# Substitutions in a minibinder against a bacterial DUF971 protein

The site on this bacterial DUF971 domain-containing protein poses a problem of mixed chemistry. Its loops and strands place hydrophobic side chains beside acidic ones and exposed backbone groups. A helical binder has to cover the greasy parts while satisfying the polar groups it takes out of water.

Target sequence: MRPVDMQVIGQELALKWPDGVEGFIPLEKLRRACPCASCQGERDVMGRLYKPAPRPLTPASFELQRLNPVGAYGIQPVWGDGHHTGLFSFDYLRALASGEVEPPKEG

Starting binder, 81 residues: SRLHRMLLARYQKLMRKFRASEGASVKELKKLLKEHMEFISKLVEIADIVMNEKEMLNFVMGVLNTLEAAKEEIKQRIRAN

Modelled complex:
């Protein structure tokens, strides 16, 4: 379900859904939850994890430059370091905002 | 489902080509990039069709998130040559 409102307020992405649910996702949480294979890796049919070498994050990595729409089902954030490969479905955003899903711990 | 299996097969073929593309020429990389972009465009359309089918949408989003990362890496390799 597409949010009726989506805005950056301070260091958080604020969302409101048509059913009246509201949520906030800190931009750091949003960036660390990036679902793209560069951030999370990929498993092949044999179950092997392919994960590229981690790239260092800088303060620009957490600056949100733009949110591009992706169909009727999600968004593509563009970050200040140029990272843009993550496609967040609105269902995933709602799960992040509710705490149902958490990004991996920094480590 | 038959759609799931067809998409998975095409995805796996493209990713095998991508993983085998180390040392590929710029011409080969540009062809691979075009194949990735064409499939990504189709998957974006398919995701709209299946957006209310939770398991299928999750599958298509997972593939999109992998192909977008691969697409960016192919572009980087082209620039490096």
């Amino acid at each position: 379900m597409r949010p009726v409102d989506m805005q950056v307020i301070g260091q958080e992405l604020a969302l409101k859904w048509p059913d009246g649910v509201e949520g906030f996702i800190p931009l750091e949480k949003l960036r660390r939850a990036c679902p793209c294979a560069s951030c999370q890796g990929e498993r092949d049919v044999m179950g092997r994890l392919y994960k590229p070498a981690p790239r260092p994050l800088t303060p620009a990595s957490f600056e949100l430059q733009r949110l591009n729409p992706v169909g009727a089902y999600g968004i593509q954030p563009v970050w200040g370091d140029g990272h843009h490969t993550g496609l967040f479905s609105f269902d995933y955003l709602r799960a992040l905002a509710s705490g149902e899903v958490e990004p991996p711990k920094e480590g | 489902s038959r759609l799931h299996r067809m998409l998975l097969a095409r995805y796996q073929k493209l990713m095998r080509k991508f993983r085998a593309s180390e040392g590929a020429s710029v011409k080969e990389l540009k062809k691979l990039l075009k194949e990735h972009m064409e499939f990504i465009s189709k998957l974006v359309e398919i995701a709209d069709i299946v957006m209310n089918e939770k398991e299928m949408l999750n599958f298509v989003m997972g593939v999109l998130n992998t192909l977008e990362a691969a697409k960016e890496e192919i572009k980087q390799r082209i620039r490096a040559n």

All structures here are predicted, and all changes in binding are computed from them rather than measured.

Binder helix 3 lies across target Pro35 to Ala37 and the target loop from His84 to Ser89. The end of helix 2 meets target Gly71 to Tyr73, and helix 1 reaches target Glu42 and Val45. Each variant is compared with its parent, the best design up to that point, and every substitution is in the binder.

## p.Asn65Val

As a result of p.Asn65Val, predicted affinity falls sharply. Binder Asn65, on helix 3, rests against target Pro35, Cys36 and Leu87 and hydrogen-bonds to the backbone of Leu87, while its own backbone bonds to that of target Ala37. The variant cannot be placed reliably on the target. Valine is branched and nonpolar, probably a poor match for this polar backbone.

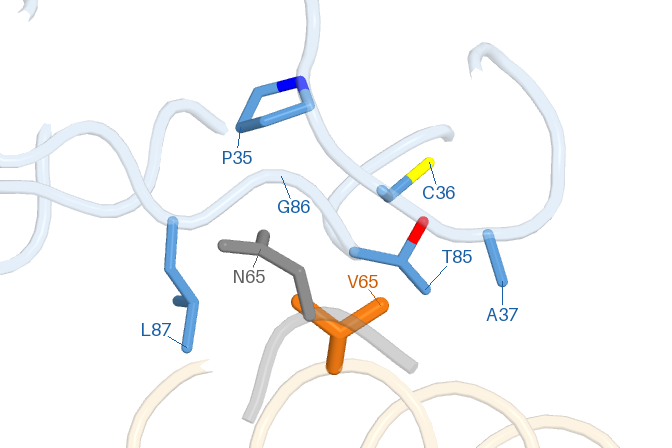
p.Asn65Val, with the old side chain in gray, the new one in orange and target residues, including Pro35, Cys36, Ala37 and Leu87, in blue. Only one of the repeated predictions is pictured each time, with dashes for its possible hydrogen bonds; some don't hold up in repeat predictions, and the text doesn't count them.

## p.Asp48Tyr

The p.Asp48Tyr variant loses much of its predicted affinity. Binder Asp48, on helix 2, lies against target Gly71 and Tyr73 and hydrogen-bonds to the backbone of target Ala72. With tyrosine, no convincing complex forms. A short carboxylate can approach a loop backbone closely, and a long phenol probably cannot copy that geometry.

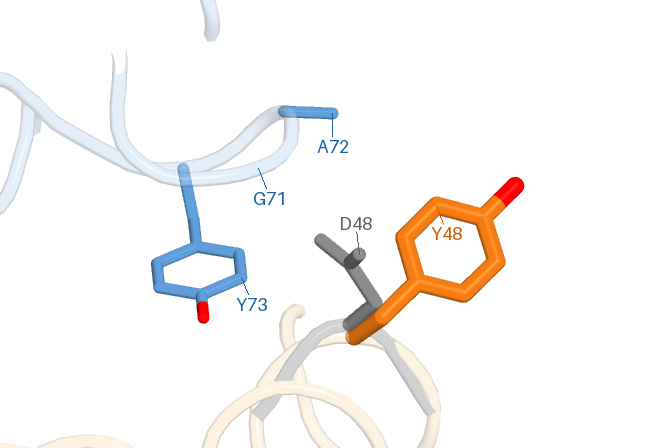
p.Asp48Tyr beside target Gly71, Ala72 and Tyr73.

## p.Ala69Tyr

When introduced into this binder, p.Ala69Tyr impairs predicted binding. The methyl group of binder Ala69, on helix 3, sits against target Ala37, whereas the variant's placement is uncertain. Two alanines in contact imply a close approach, which likely leaves little room for a ring.

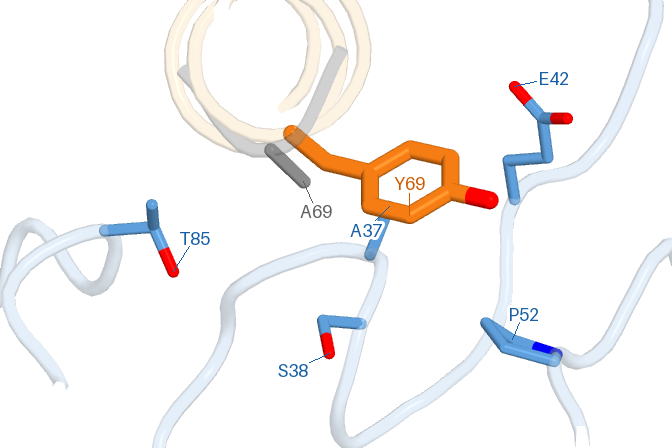
p.Ala69Tyr with target Ala37, Ser38, Glu42, Pro52 and Thr85.

## p.Arg19Tyr

Carrying p.Arg19Tyr, the binder is predicted to bind far worse than the parent. Binder Arg19, on helix 1, forms a salt bridge with target Glu42. Tyrosine has no positive charge to offer the carboxylate, which may be why the variant finds no well-defined binding mode.

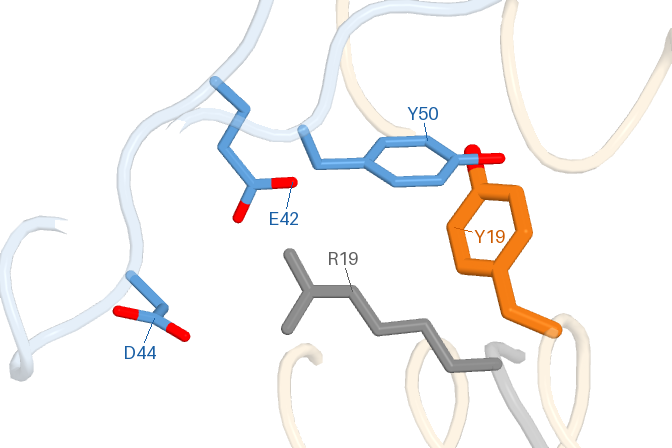
The p.Arg19Tyr variant laid onto the parent's pose, with target Glu42, Asp44 and Tyr50.

## p.Glu68Gln

After p.Glu68Gln, predicted affinity is much higher. At this helix 3 position, glutamate and glutamine both lie against target Thr85 and Leu87, and in the variant binder Ala69 also reaches target Ser38. The amide keeps the shape but drops the charge, so it plausibly costs less to take out of water beside a leucine. This variant becomes the parent.

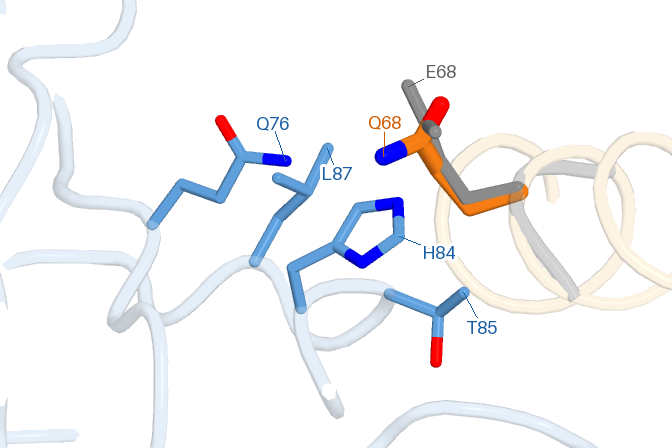
p.Glu68Gln with target Gln76, His84, Thr85 and Leu87.

## p.Asn65Thr

The polar substitution p.Asn65Thr greatly weakens predicted binding. No dependable complex replaces the one in which binder Asn65 bonds to the target backbone at Ala37 and Leu87. Threonine can form hydrogen bonds, but it is shorter and branches next to the helix backbone, so polarity alone seems insufficient.

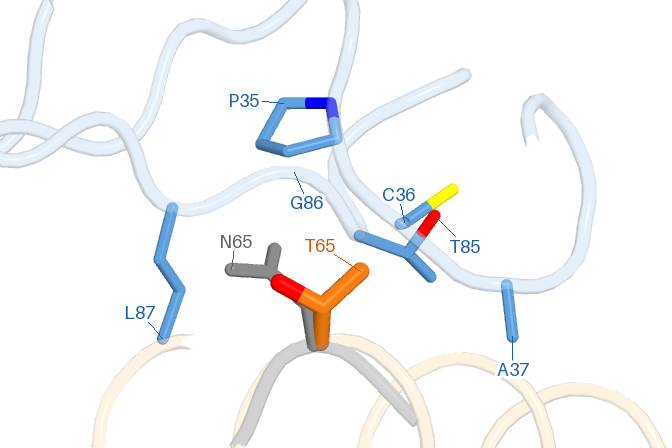
The p.Asn65Thr variant laid onto the parent's pose, near target Pro35 to Ala37 and Thr85 to Leu87.

## p.Gln12Phe

As a result of p.Gln12Phe, computed affinity drops steeply. In this parent, binder Gln12 on helix 1 only grazes target Val45, and the variant has no settled position on the target. Losing so light a contact does not explain so large a drop.

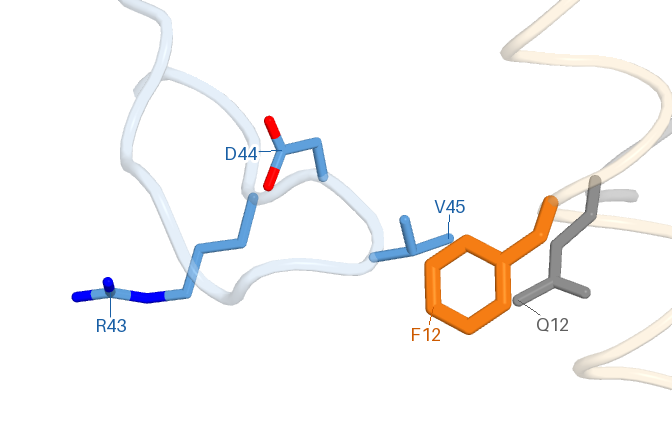
p.Gln12Phe beside target Arg43, Asp44 and Val45.

## p.Asn65Glu

The p.Asn65Glu variant suffers a large loss of predicted affinity. Binder Asn65 fits among target Pro35, Cys36 and Leu87, but glutamate yields no trustworthy arrangement. It adds both length and negative charge, and either could be unwelcome so close to the target's backbone carbonyls.

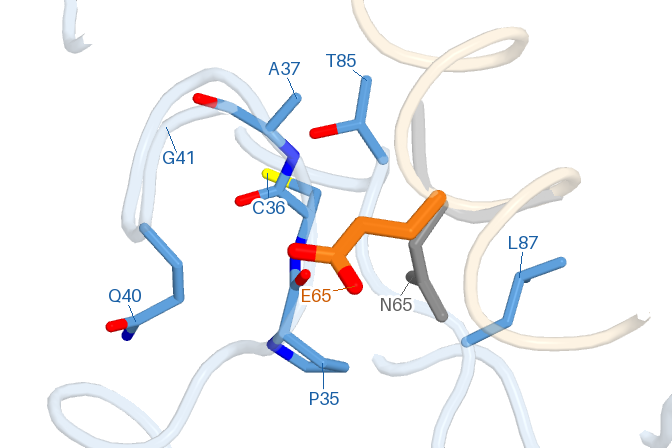
The p.Asn65Glu variant laid onto the parent's pose, with target residues including Pro35, Cys36, Ala37 and Leu87.

## p.Glu72Asp

Introduced into the parent, p.Glu72Asp severely impairs modelled binding. Binder Glu72, on helix 3, hydrogen-bonds to target His84 and leans on both it and target Thr85. The variant's binding mode is unresolved. Aspartate keeps the charge but is one methylene shorter, which suggests that reach matters here.

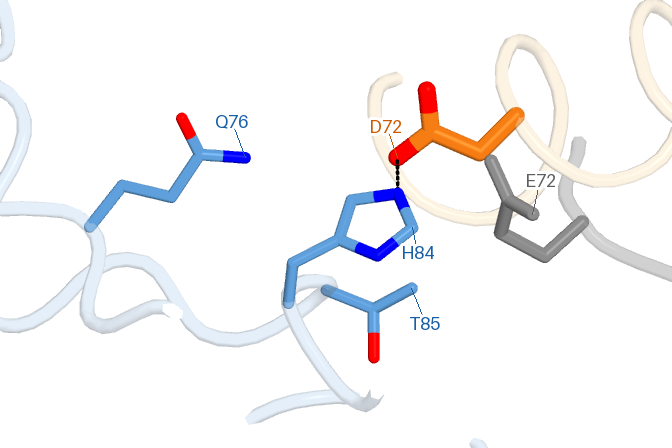
p.Glu72Asp with target Gln76, His84 and Thr85.

## p.Arg19Tyr in the Gln68 parent

Carrying p.Arg19Tyr alongside Gln68, the binder is expected to bind far worse than its parent. The substitution again removes the arginine that pairs with target Glu42, and again the complex is poorly defined. The gain on helix 3 apparently cannot make up for that salt bridge.

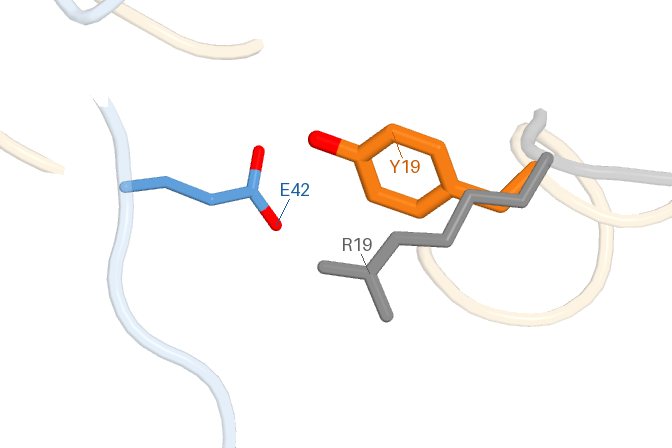
The p.Arg19Tyr variant laid onto the Gln68 parent's pose, beside target Glu42.

## p.Ala47Gly

After p.Ala47Gly, computed affinity is much higher. Binder Ala47, on helix 2, presses against target Tyr73. Glycine only brushes that ring, while binder Val44 gains a contact with target Val70. Glycine usually destabilizes a helix, but losing the methyl group may let this one settle better against the target. The variant, with Gly47 and Gln68, becomes the parent.

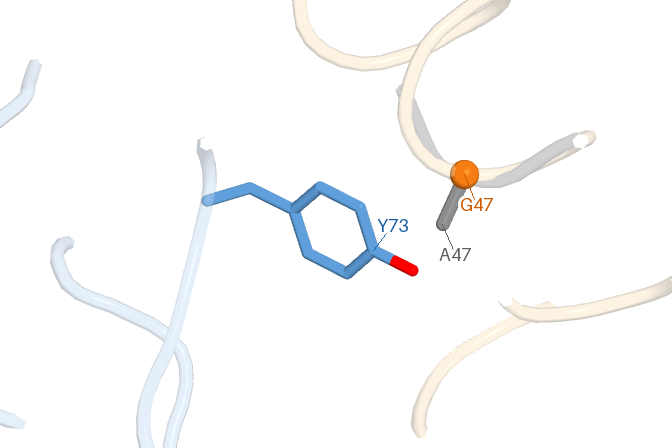
p.Ala47Gly beside target Tyr73.

## p.Met15Ala

The shortening substitution p.Met15Ala leaves predicted binding about as it is. Binder Met15, on helix 1, hardly reaches target Glu42, and alanine makes no lasting contact. Elsewhere, binder Met61 picks up target Phe88 while binder Val44 loses target Val70. The methionine at position 15 seems to contribute little, and the substitution is not carried forward.

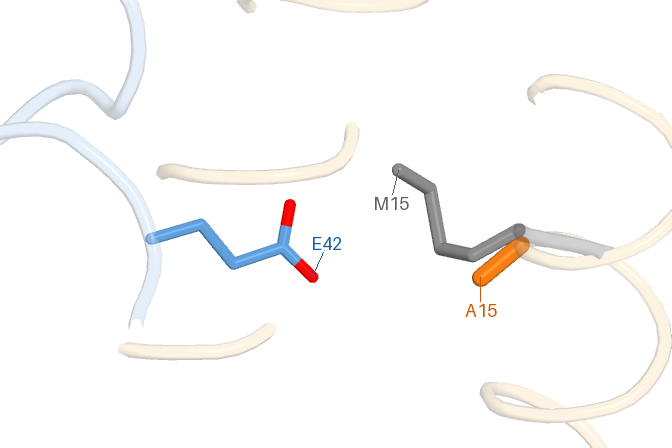
p.Met15Ala near target Glu42.

## p.Glu72Asn

As a result of p.Glu72Asn, predicted affinity decreases greatly. In the parent, binder Glu72 engages target His84 and Thr85, whereas the variant has no clear placement. Asparagine is as short as aspartate but neutral. Since both fare badly, lost length is the simplest shared explanation.

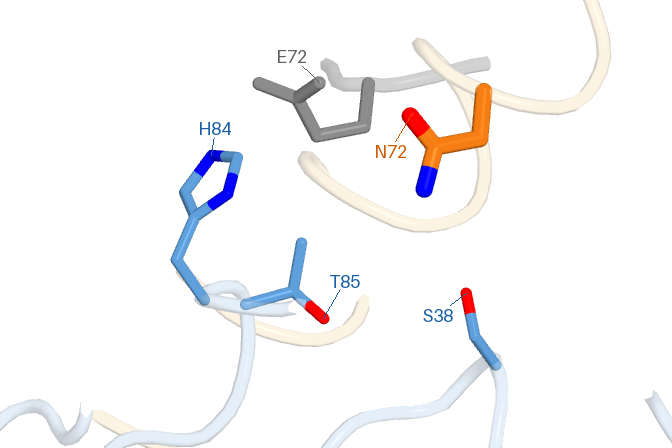
The p.Glu72Asn variant laid onto the parent's pose, with target Ser38, His84 and Thr85.

## p.Lys71Gln

The p.Lys71Gln variant roughly keeps its predicted affinity. Binder Lys71, on helix 3, only skims target His84, and glutamine has no persistent partner on the target. Its charge appears to matter little at this edge of the interface. The parent is unchanged.

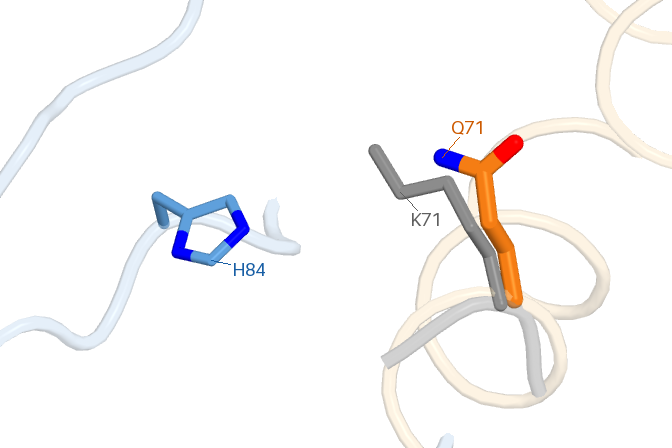
p.Lys71Gln near target His84.

## p.Gln12Tyr

When introduced into this binder, p.Gln12Tyr has little effect on predicted binding. Binder Gln12 rests on target Val45 in the current parent, tyrosine does the same, and binder Met61 adds a contact with target Phe88. An aromatic ring can therefore fit here. Phenylalanine was tried in a different parent, so the contrast cannot be assigned to tyrosine's hydroxyl. The parent keeps Gln12.

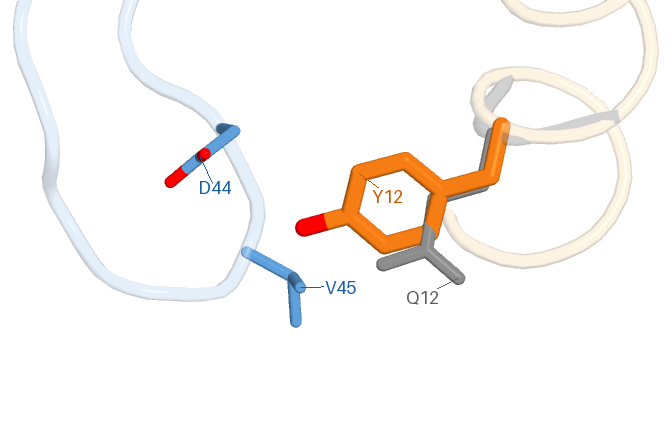
p.Gln12Tyr beside target Asp44 and Val45.

## p.Asn65Asp

Carrying p.Asn65Asp, the binder is predicted to bind far worse than the parent. Yet aspartate retains the packing against target Pro35, Cys36 and Leu87 and the hydrogen bonds to the target backbone at Ala37 and Leu87. Binder Met61 even gains target Phe88.

The contacts thus do not explain the loss. The likely cost is charge: aspartate has nearly the shape of asparagine, but a carboxylate is expensive to bury without a positive partner.

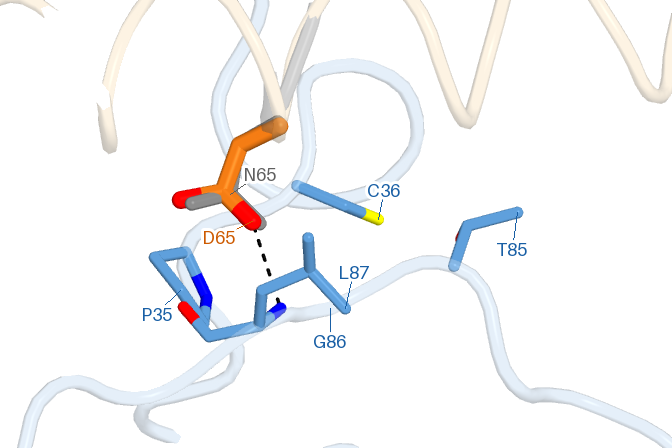
p.Asn65Asp with target Pro35, Cys36, Thr85, Gly86 and Leu87.

## p.Asn65Tyr

After p.Asn65Tyr, modelled affinity is much lower. The snug fit of binder Asn65 among target Pro35, Cys36 and Leu87 gives way to an uncertain complex. A phenol is probably too large for a site that, judging from all the replacements tried, favors a small neutral amide.

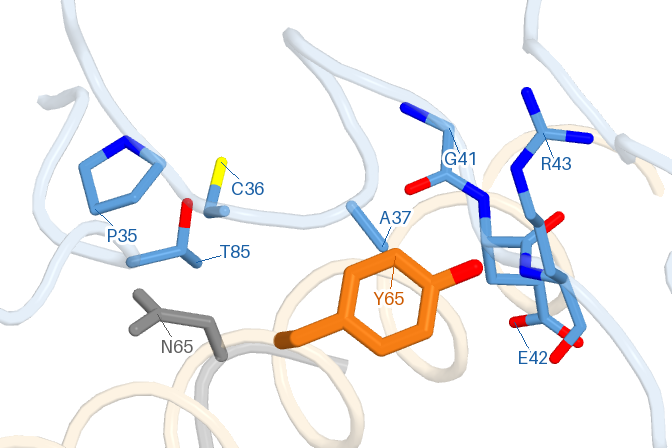
The p.Asn65Tyr variant laid onto the parent's pose, with target residues including Pro35, Cys36, Ala37 and Thr85.

## p.Gln12Met

The nonpolar substitution p.Gln12Met leaves computed binding essentially unchanged. Binder Gln12 contacts target Val45, while methionine holds no consistent contact with the target, so that packing appears dispensable. The substitution is not kept.

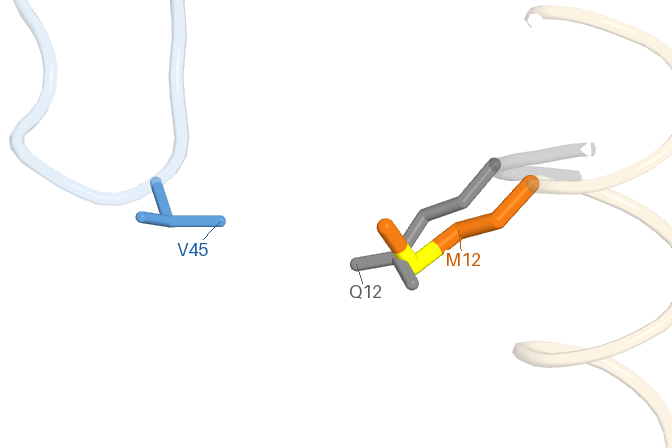
p.Gln12Met near target Val45.

## p.Leu43Met

As a result of p.Leu43Met, predicted affinity falls a long way. Binder Leu43, on helix 2, makes only glancing contact with target Tyr73, and the variant cannot be positioned with confidence. Direct contacts do not account for this. The leucine may instead support the packing of the binder's own helices.

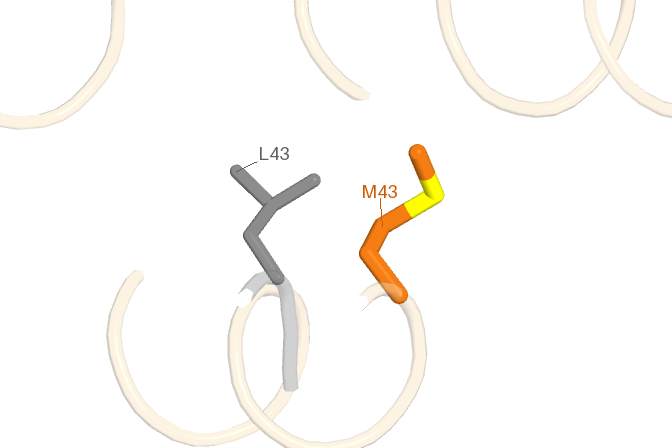
The p.Leu43Met variant laid onto the parent's pose, with no target residue close enough to be drawn.

## The design with p.Ala47Gly and p.Glu68Gln

The best design overall carries p.Glu68Gln and p.Ala47Gly. It is predicted to bind far better than the starting binder, and its interface is modelled with confidence.

Final sequence: SRLHRMLLARYQKLMRKFRASEGASVKELKKLLKEHMEFISKLVEIGDIVMNEKEMLNFVMGVLNTLQAAKEEIKQRIRAN

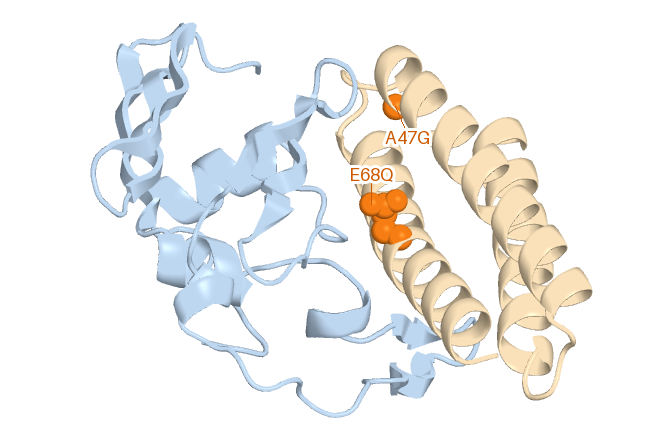
The whole final complex, with the target in pale blue, the binder in pale orange and the substituted binder residues Gly47 and Gln68 as orange spheres.

## What this target wants from a binder

The predictions favor an interface centered on helix 3, with polar side chains of closely matched length and charge. Binder position 65 wants asparagine against the target backbone, and even aspartate is a poor replacement. Position 68 prefers neutral glutamine to glutamate over target Thr85 and Leu87. Position 72 seems to need glutamate's reach to target His84, and position 69 does better with alanine than with a bulky ring. Binder Met51, Leu57, Met61 and Leu64 provide hydrophobic cover across target Tyr73 and Leu87, though no substitution tests them.

On helix 2, the predictions favor binder Asp48 against the backbone of target Ala72, glycine at position 47 beside target Tyr73, and leucine left in place at position 43. On helix 1, they favor binder Arg19 paired with target Glu42. Binder positions 15 and 71 tolerate the substitutions tried, and position 12 accepts tyrosine or methionine, although phenylalanine fares badly in an earlier parent.

The changes to avoid, by these predictions, are negative charge at binder position 65 or 68, large rings at 48, 65 or 69, a shorter side chain at 72, and loss of the salt bridge at 19.